Substitutions in a nanobody modelled against a Pseudomonas carrier domain

The starting design was a 123-residue nanobody, modelled with its CDRs and part of its framework lying against a carrier domain-containing protein from Pseudomonas.

Target sequence: MSGFMSDDLECQVIQVLSGYLRVDRRTIKSDSRLVEDLCVDSVGVVEIVISINEAFGIDLPDADVTAWRTVGDICCLVRKCKWG

Starting sequence: QVQLVESGGGMVQPGGSLRLSCAASGFTSSDSSSHWVRRAPGKGPEWVSTIEDDGGTIYYADSVKGRFTISRDNAKNTLYLQMNSLKPEDTALYYCAKYEIIEDPPGYLALYWGQGTQVTVSS

Structure prediction before any mutation:
């Protein structure tokens, strides 16, 4: 798949996050840290996973444990679940 | 390893009550919050309730406030959800989840899920 698919995926992830967090999507970057930069709390983590799963039709986490810190980590997990 | 096992589901009439349990094992961190999430037939998952690791900070989804009570017994490593005044809309597979901050590598978040327990509310 082309780089256009990667850009579209990241934009879609950021759109979901901006909706949940109620912030301008332009303030969210791939290297934004969920806890330290975006102030996501424990409920927020669960809600973000739920929102991503619904938006992409996937089941994150895919394994018993998923470790992530940044928006980019979420993108990588979504790519893994969608494309293998 | 880390395991979460839900129990207490079943079939109940509207207006009835059930108490769900989630037994946790293999956790070594004290910095974890515990959650209930449900998936109704044909729908995506819905967050229900959270209890923080201090036991005193509790949140509920608006759809369950006043009817559901989350609690936990740290000595037994068990999370509970007391469900009262049950409605057909509460029919779902109920999962417990635990969230913790990983120290190695630092700053990472880990979320663990159970396999779920079925709750069916029907006349």
């Amino acid at each position: 798949m082309s780089g256009f698919m990667s850009d579209d995926l990241e934009c879609q992830v950021i759109q979901v996050l901006s909706g949940y967090l109620r912030v301008d999507r332009r303030t969210i970057k791939s290297d934004s840290r969920l806890v330290e930069d975006l102030c996501v709390d424990s409920v927020g983590v669960v809600e973000i996973v739920i929102s991503i799963n619904e938006a992409f039709g996937i089941d994150l986490p895919d394994a018993d444990v998923t470790a992530w810190r940044t928006v980019g980590d979420i993108c990588c997990l979504v790519r893994k679940c969608k494309w293998g | 390893q880390v395991q979460l096992v839900e129990s207490g589901g079943g079939m109940v009439q509207p207006g009835g009550s059930l108490r769900l349990s989630c037994a946790a094992s293999g956790f070594t961190s004290s910095d974890s919050s515990s959650h209930w999430v449900r998936r109704a037939p044909g729908k995506g998952p819905e967050w229900v309730s959270t209890i923080e690791d201090d036991g005193g900070t509790i949140y509920y989804a608006d759809s369950v406030k006043g009817r559901f009570t989350i609690s936990r017994d740290n000595a037994k490593n068990t999370l509970y959800l007391q469900m009262n005044s049950l409605k057909p809309e509460d029919t779902a597979l109920y999962y417990c989840a635990k969230y913790e901050i990983i120290e190695d590598p630092p700053g990472y978040l880990a979320l663990y899920w159970g396999q779920g327990t079925q709750v069916t509310v029907s006349s």

Binder residues H35, V37, W47 and L111 covered a hydrophobic helical surface formed by target V43, V46, V49 and I50. CDR3 reached the neighbouring loops, where L109 made a backbone hydrogen bond with target W68, while framework R39 formed a salt bridge with target D59. All structures, and the effect of every substitution, were computed rather than measured.

The first step, Y99A + P106G in CDR3, gave a predicted gain in binding. Tyrosine 99 had contacted target S42 and V45, whereas alanine met only S42, and position 106 remained marginal. Binder S33 replaced E52 as the hydrogen-bond partner of target S42. The smaller residue at 99 may have let CDR1 approach, although neither substitution was tested alone. This variant became the parent sequence.

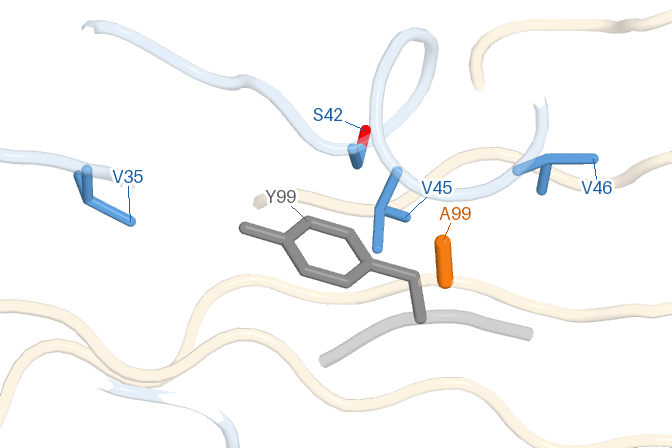
Y99A beside target V35, S42, V45 and V46, with the old side chain gray, the new one orange and target residues blue. Only one of the repeated predictions is pictured each time, with dashes for its possible hydrogen bonds; the text counts only contacts that most of the models share.

Versus the parent sequence, S29L + G107P was predicted to be the weaker binder. In CDR3, proline exchanged glycine's backbone hydrogen bond to target E36 for one to R69 and rested against V35 and E36. Position 29 in CDR1 made no consistent contact before or after, but nearby S33 lost its bond to the backbone of target S42.

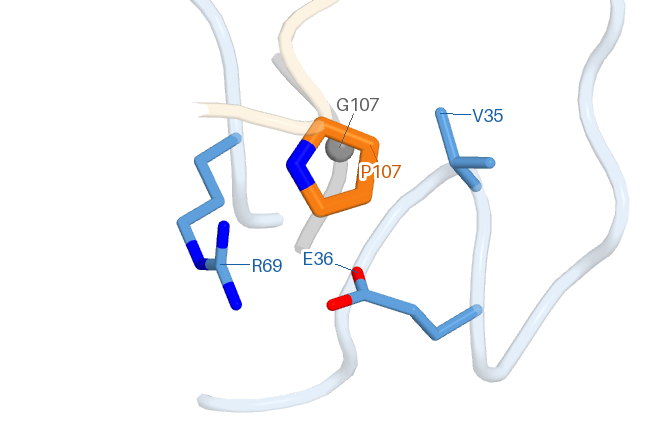
G107P beside target V35, E36 and R69.

When A99M + I101T was applied to CDR3, modelled binding weakened. Methionine reached target V45, while threonine gave up isoleucine's contacts with target V35 and D41, and binder S33 lost its hydrogen bonds to target S42. Either renewed bulk at 99 or reduced hydrophobic surface at 101 could have been responsible.

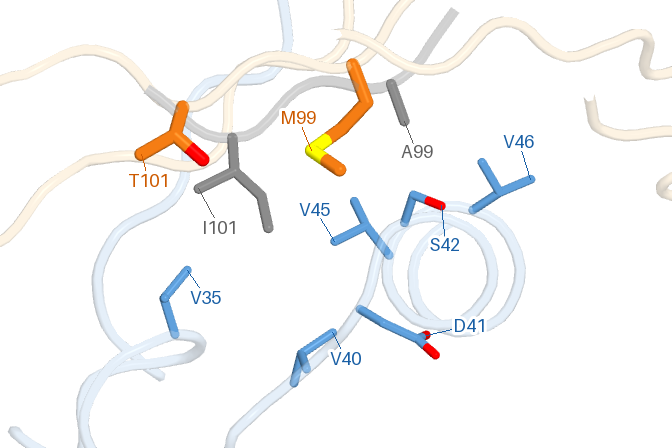
A99M + I101T among target V35, D41, S42 and V45.

Following H35I + A99R, the target was expected to be bound far more weakly. H35 in CDR1 had lain against target V43 and V46, and A99 against S42. The variant could not be placed reliably, so there were no new contacts to interpret.

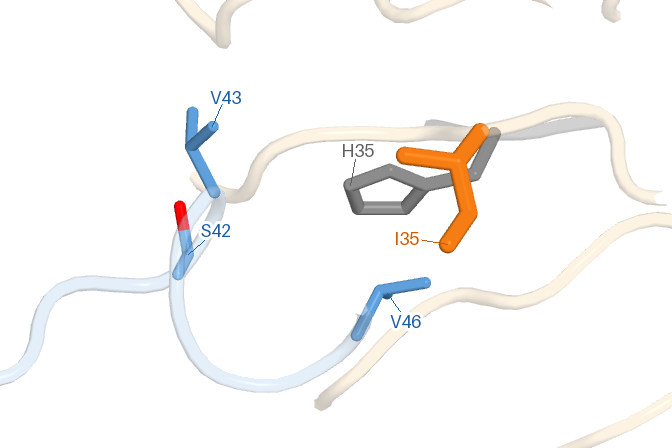
H35I near target S42, V43 and V46, with the variant laid onto the parent's pose.

The binder bearing L109V was predicted to engage the target about as tightly as the parent sequence, which was retained. This CDR3 leucine had touched target L34, V35, V40 and V45. Valine kept only V45 and the backbone bond with target W68, suggesting that a smaller hydrophobic residue sufficed while that bond held.

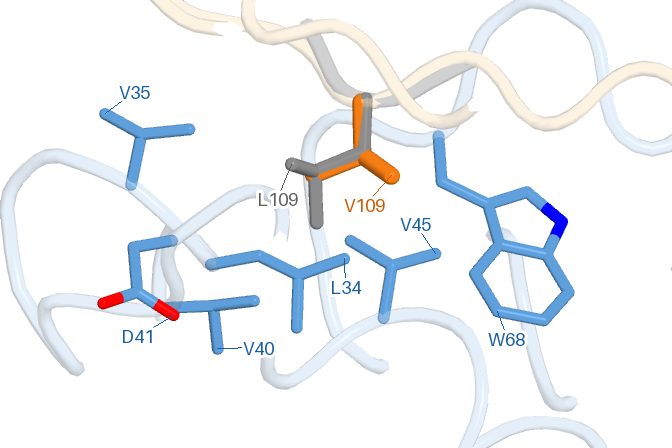
L109V among target L34, V35, V40, V45 and W68.

The next step, A110H in CDR3, was computed to be roughly neutral and was not kept. Both residues only grazed target T66, so the added ring apparently found little to grip or collide with.

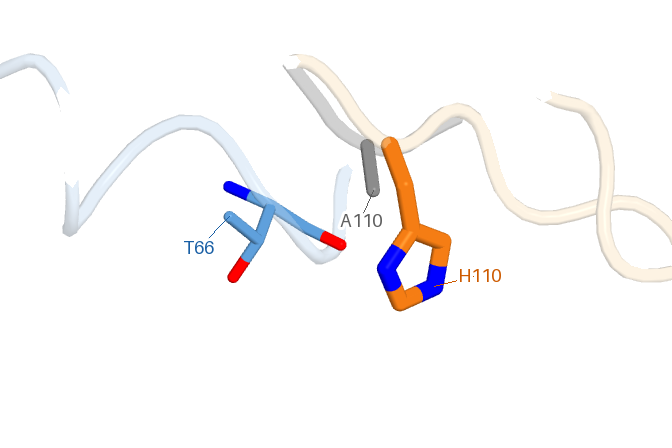
A110H beside target T66.

Compared with the parent sequence, G107P alone was predicted to be the stronger binder, and it was carried forward. Glycine's backbone hydrogen bond to target E36 gave way to proline lying against V35 and E36. The ring plausibly supplied nonpolar surface and stiffened CDR3. Since S29L + G107P had fared worse on the same parent, S29L was implicated in that loss despite making no consistent contact.

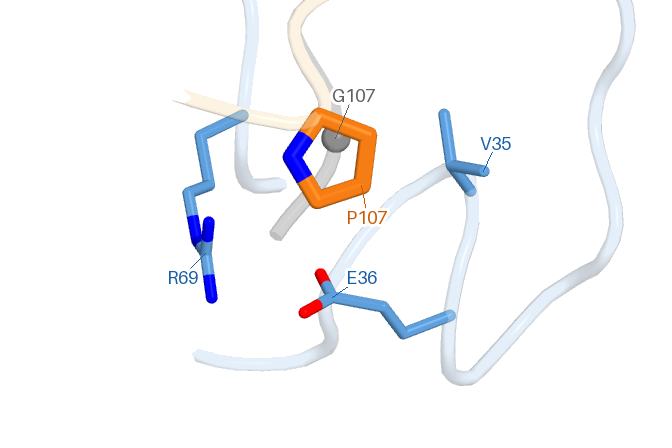
G107P with target V35, E36 and R69.

With L109D applied, predicted binding weakened. Aspartate lost leucine's hydrophobic contacts and the backbone bond with target W68, and merely skimmed T66 and A67. Given that valine had been tolerated, the likely cost was placing a charge against a nonpolar patch.

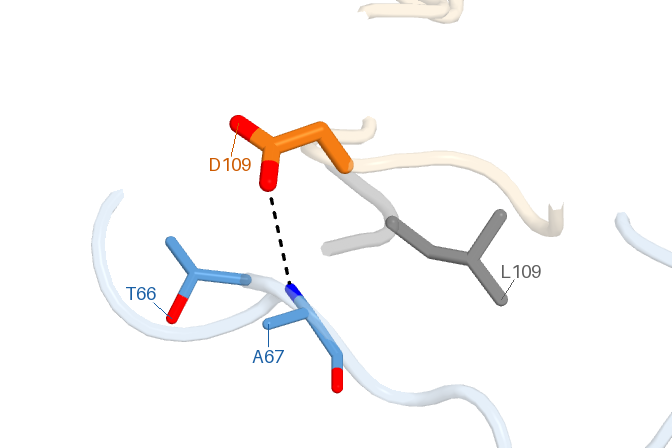
L109D near target T66 and A67, with the old binder laid onto the new pose.

After I101L, the target was expected to be held less well than by the parent sequence. Isoleucine had contacted target D41, whereas leucine met V35, and binder Y108, L109 and A110 also shed contacts. Because the two side chains are isomers, the result suggested that branching near the backbone helped to seat CDR3.

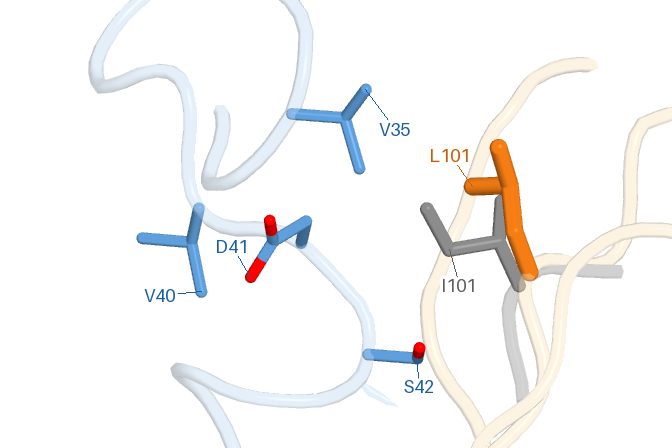
I101L among target V35, V40, D41 and S42.

The binder carrying I101R was modelled as binding less tightly than the parent sequence. Arginine formed no salt bridge with target D41, which isoleucine had touched, and only brushed V35. A compact nonpolar side chain seemed to suit this site better than a complementary charge.

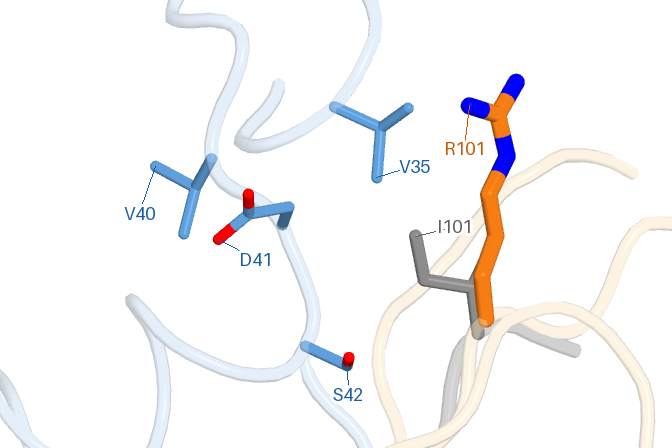
I101R among target V35, V40, D41 and S42.

The CDR1 substitution S33L gave a large predicted loss of binding. Leucine lay against target S42 and V43 but could not reproduce serine's side-chain hydrogen bond to S42. The missing hydroxyl and the added bulk may both have contributed.

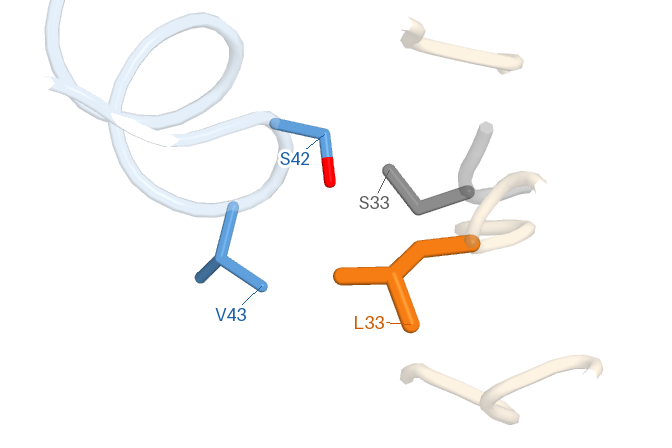
S33L beside target S42 and V43.

Relative to the parent sequence, A99W was predicted to be a much weaker binder. Tryptophan extended beyond target S42 to V45, and binder E52 again replaced S33 as the hydrogen-bond partner of S42. This echoed the starting tyrosine and supported the inference that bulk at 99 kept S33 from its partner.

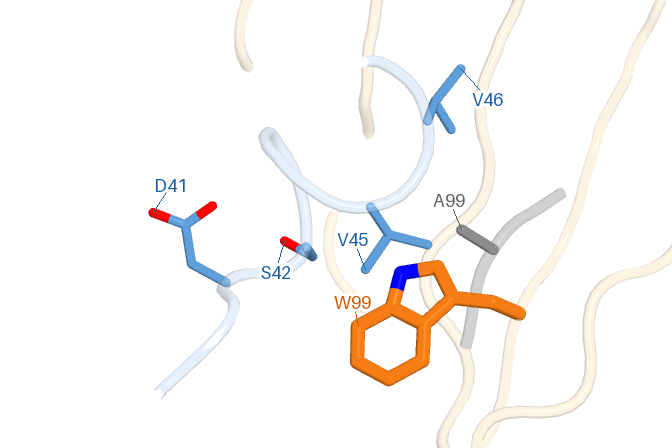
A99W among target D41, S42, V45 and V46.

When G106R was introduced, modelled binding strengthened, and the variant became the parent sequence. Glycine's backbone hydrogen bond to target R69 was replaced by one from binder D104, while arginine made only glancing contact with target E36 and R69. A shifted loop or attraction to the acidic E36 was possible, but the contacts did not clearly explain the gain.

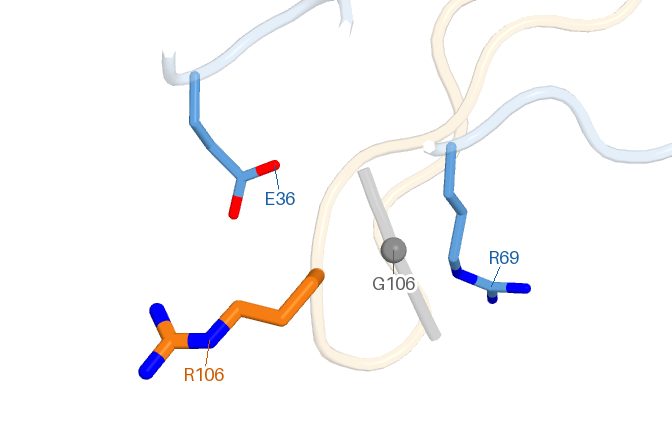
G106R beside target E36 and R69.

Following H35W, the target was expected to be bound far less well. Histidine had met target V43 and V46, whereas tryptophan met V45 and V46. Binder L111 lost target V46, and binder D104 lost its bond to target R69, suggesting that the larger ring disturbed CDR3.

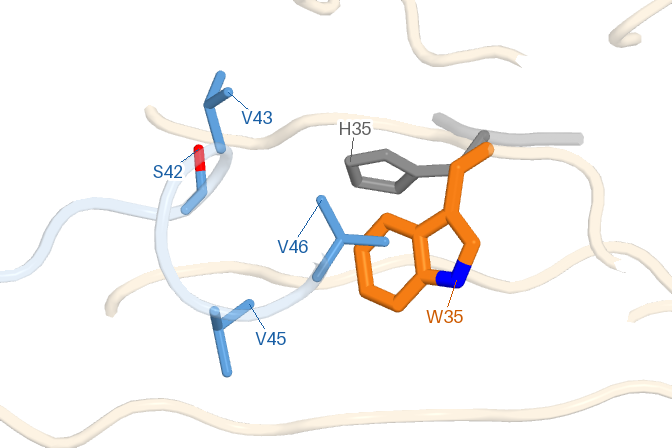
H35W among target S42, V43, V45 and V46.

The binder bearing I101L, now on the parent containing R106, was predicted to engage the target far less tightly. Leucine kept target V35 but lost D41, and binder L111 lost its contacts with target V46 and V65, including the backbone bond. Again, a subtle change of shape appeared to spread along the loop.

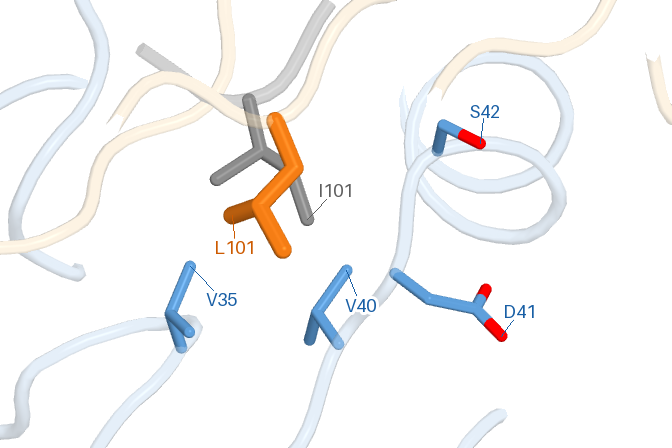
I101L with target V35, V40, D41 and S42.

The CDR3 substitution L111I lowered predicted binding. Leucine had spanned target V46, V49 and V65 and bonded to the V65 backbone, whereas isoleucine touched only V45. The branching that suited position 101 seemed to fit poorly here.

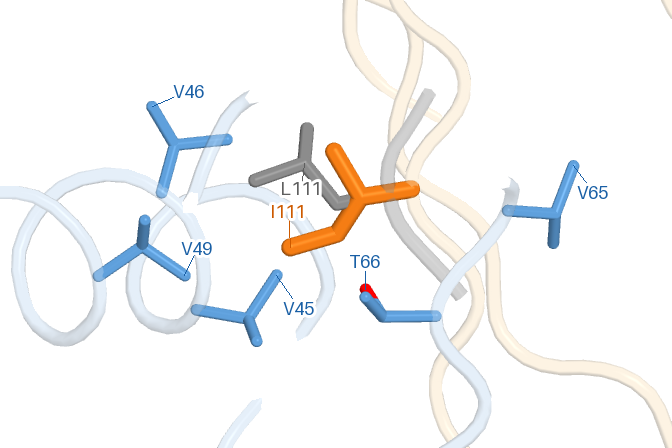
L111I among target V45, V46, V49, V65 and T66.

The best design in the series differed from the start by Y99A + P106R + G107P, with position 106 having passed through glycine. It was predicted to bind far better than the starting design, although confidence in its modelled interface was moderate.

Final sequence: QVQLVESGGGMVQPGGSLRLSCAASGFTSSDSSSHWVRRAPGKGPEWVSTIEDDGGTIYYADSVKGRFTISRDNAKNTLYLQMNSLKPEDTALYYCAKAEIIEDPRPYLALYWGQGTQVTVSS

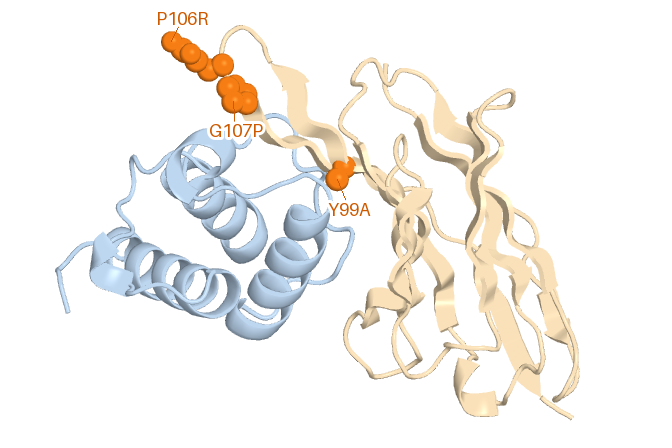
The final complex, with the target pale blue, the binder pale orange and side chains that differ from the start as orange spheres.

Overall, the predictions favored a close fit around target S42 and the adjoining valines, with a small hydrogen-bonding serine at binder position 33, alanine at 99 and histidine retained at 35. Along CDR3 they favored hydrophobic residues of particular shapes: isoleucine at 101 against target V35 and D41, leucine or valine at 109, and leucine at 111. The last two positions also bonded to the backbone of target W68 and V65, respectively. Proline at 107 and arginine at 106 were each preferred to glycine, while 110 accepted alanine or histidine. Framework contacts, including the salt bridge from binder R39 to target D59, completed the interface but were not varied. The predictions disfavored added bulk at 33, 35 or 99, charge at 101 or 109, and any exchange of leucine and isoleucine at 101 or 111.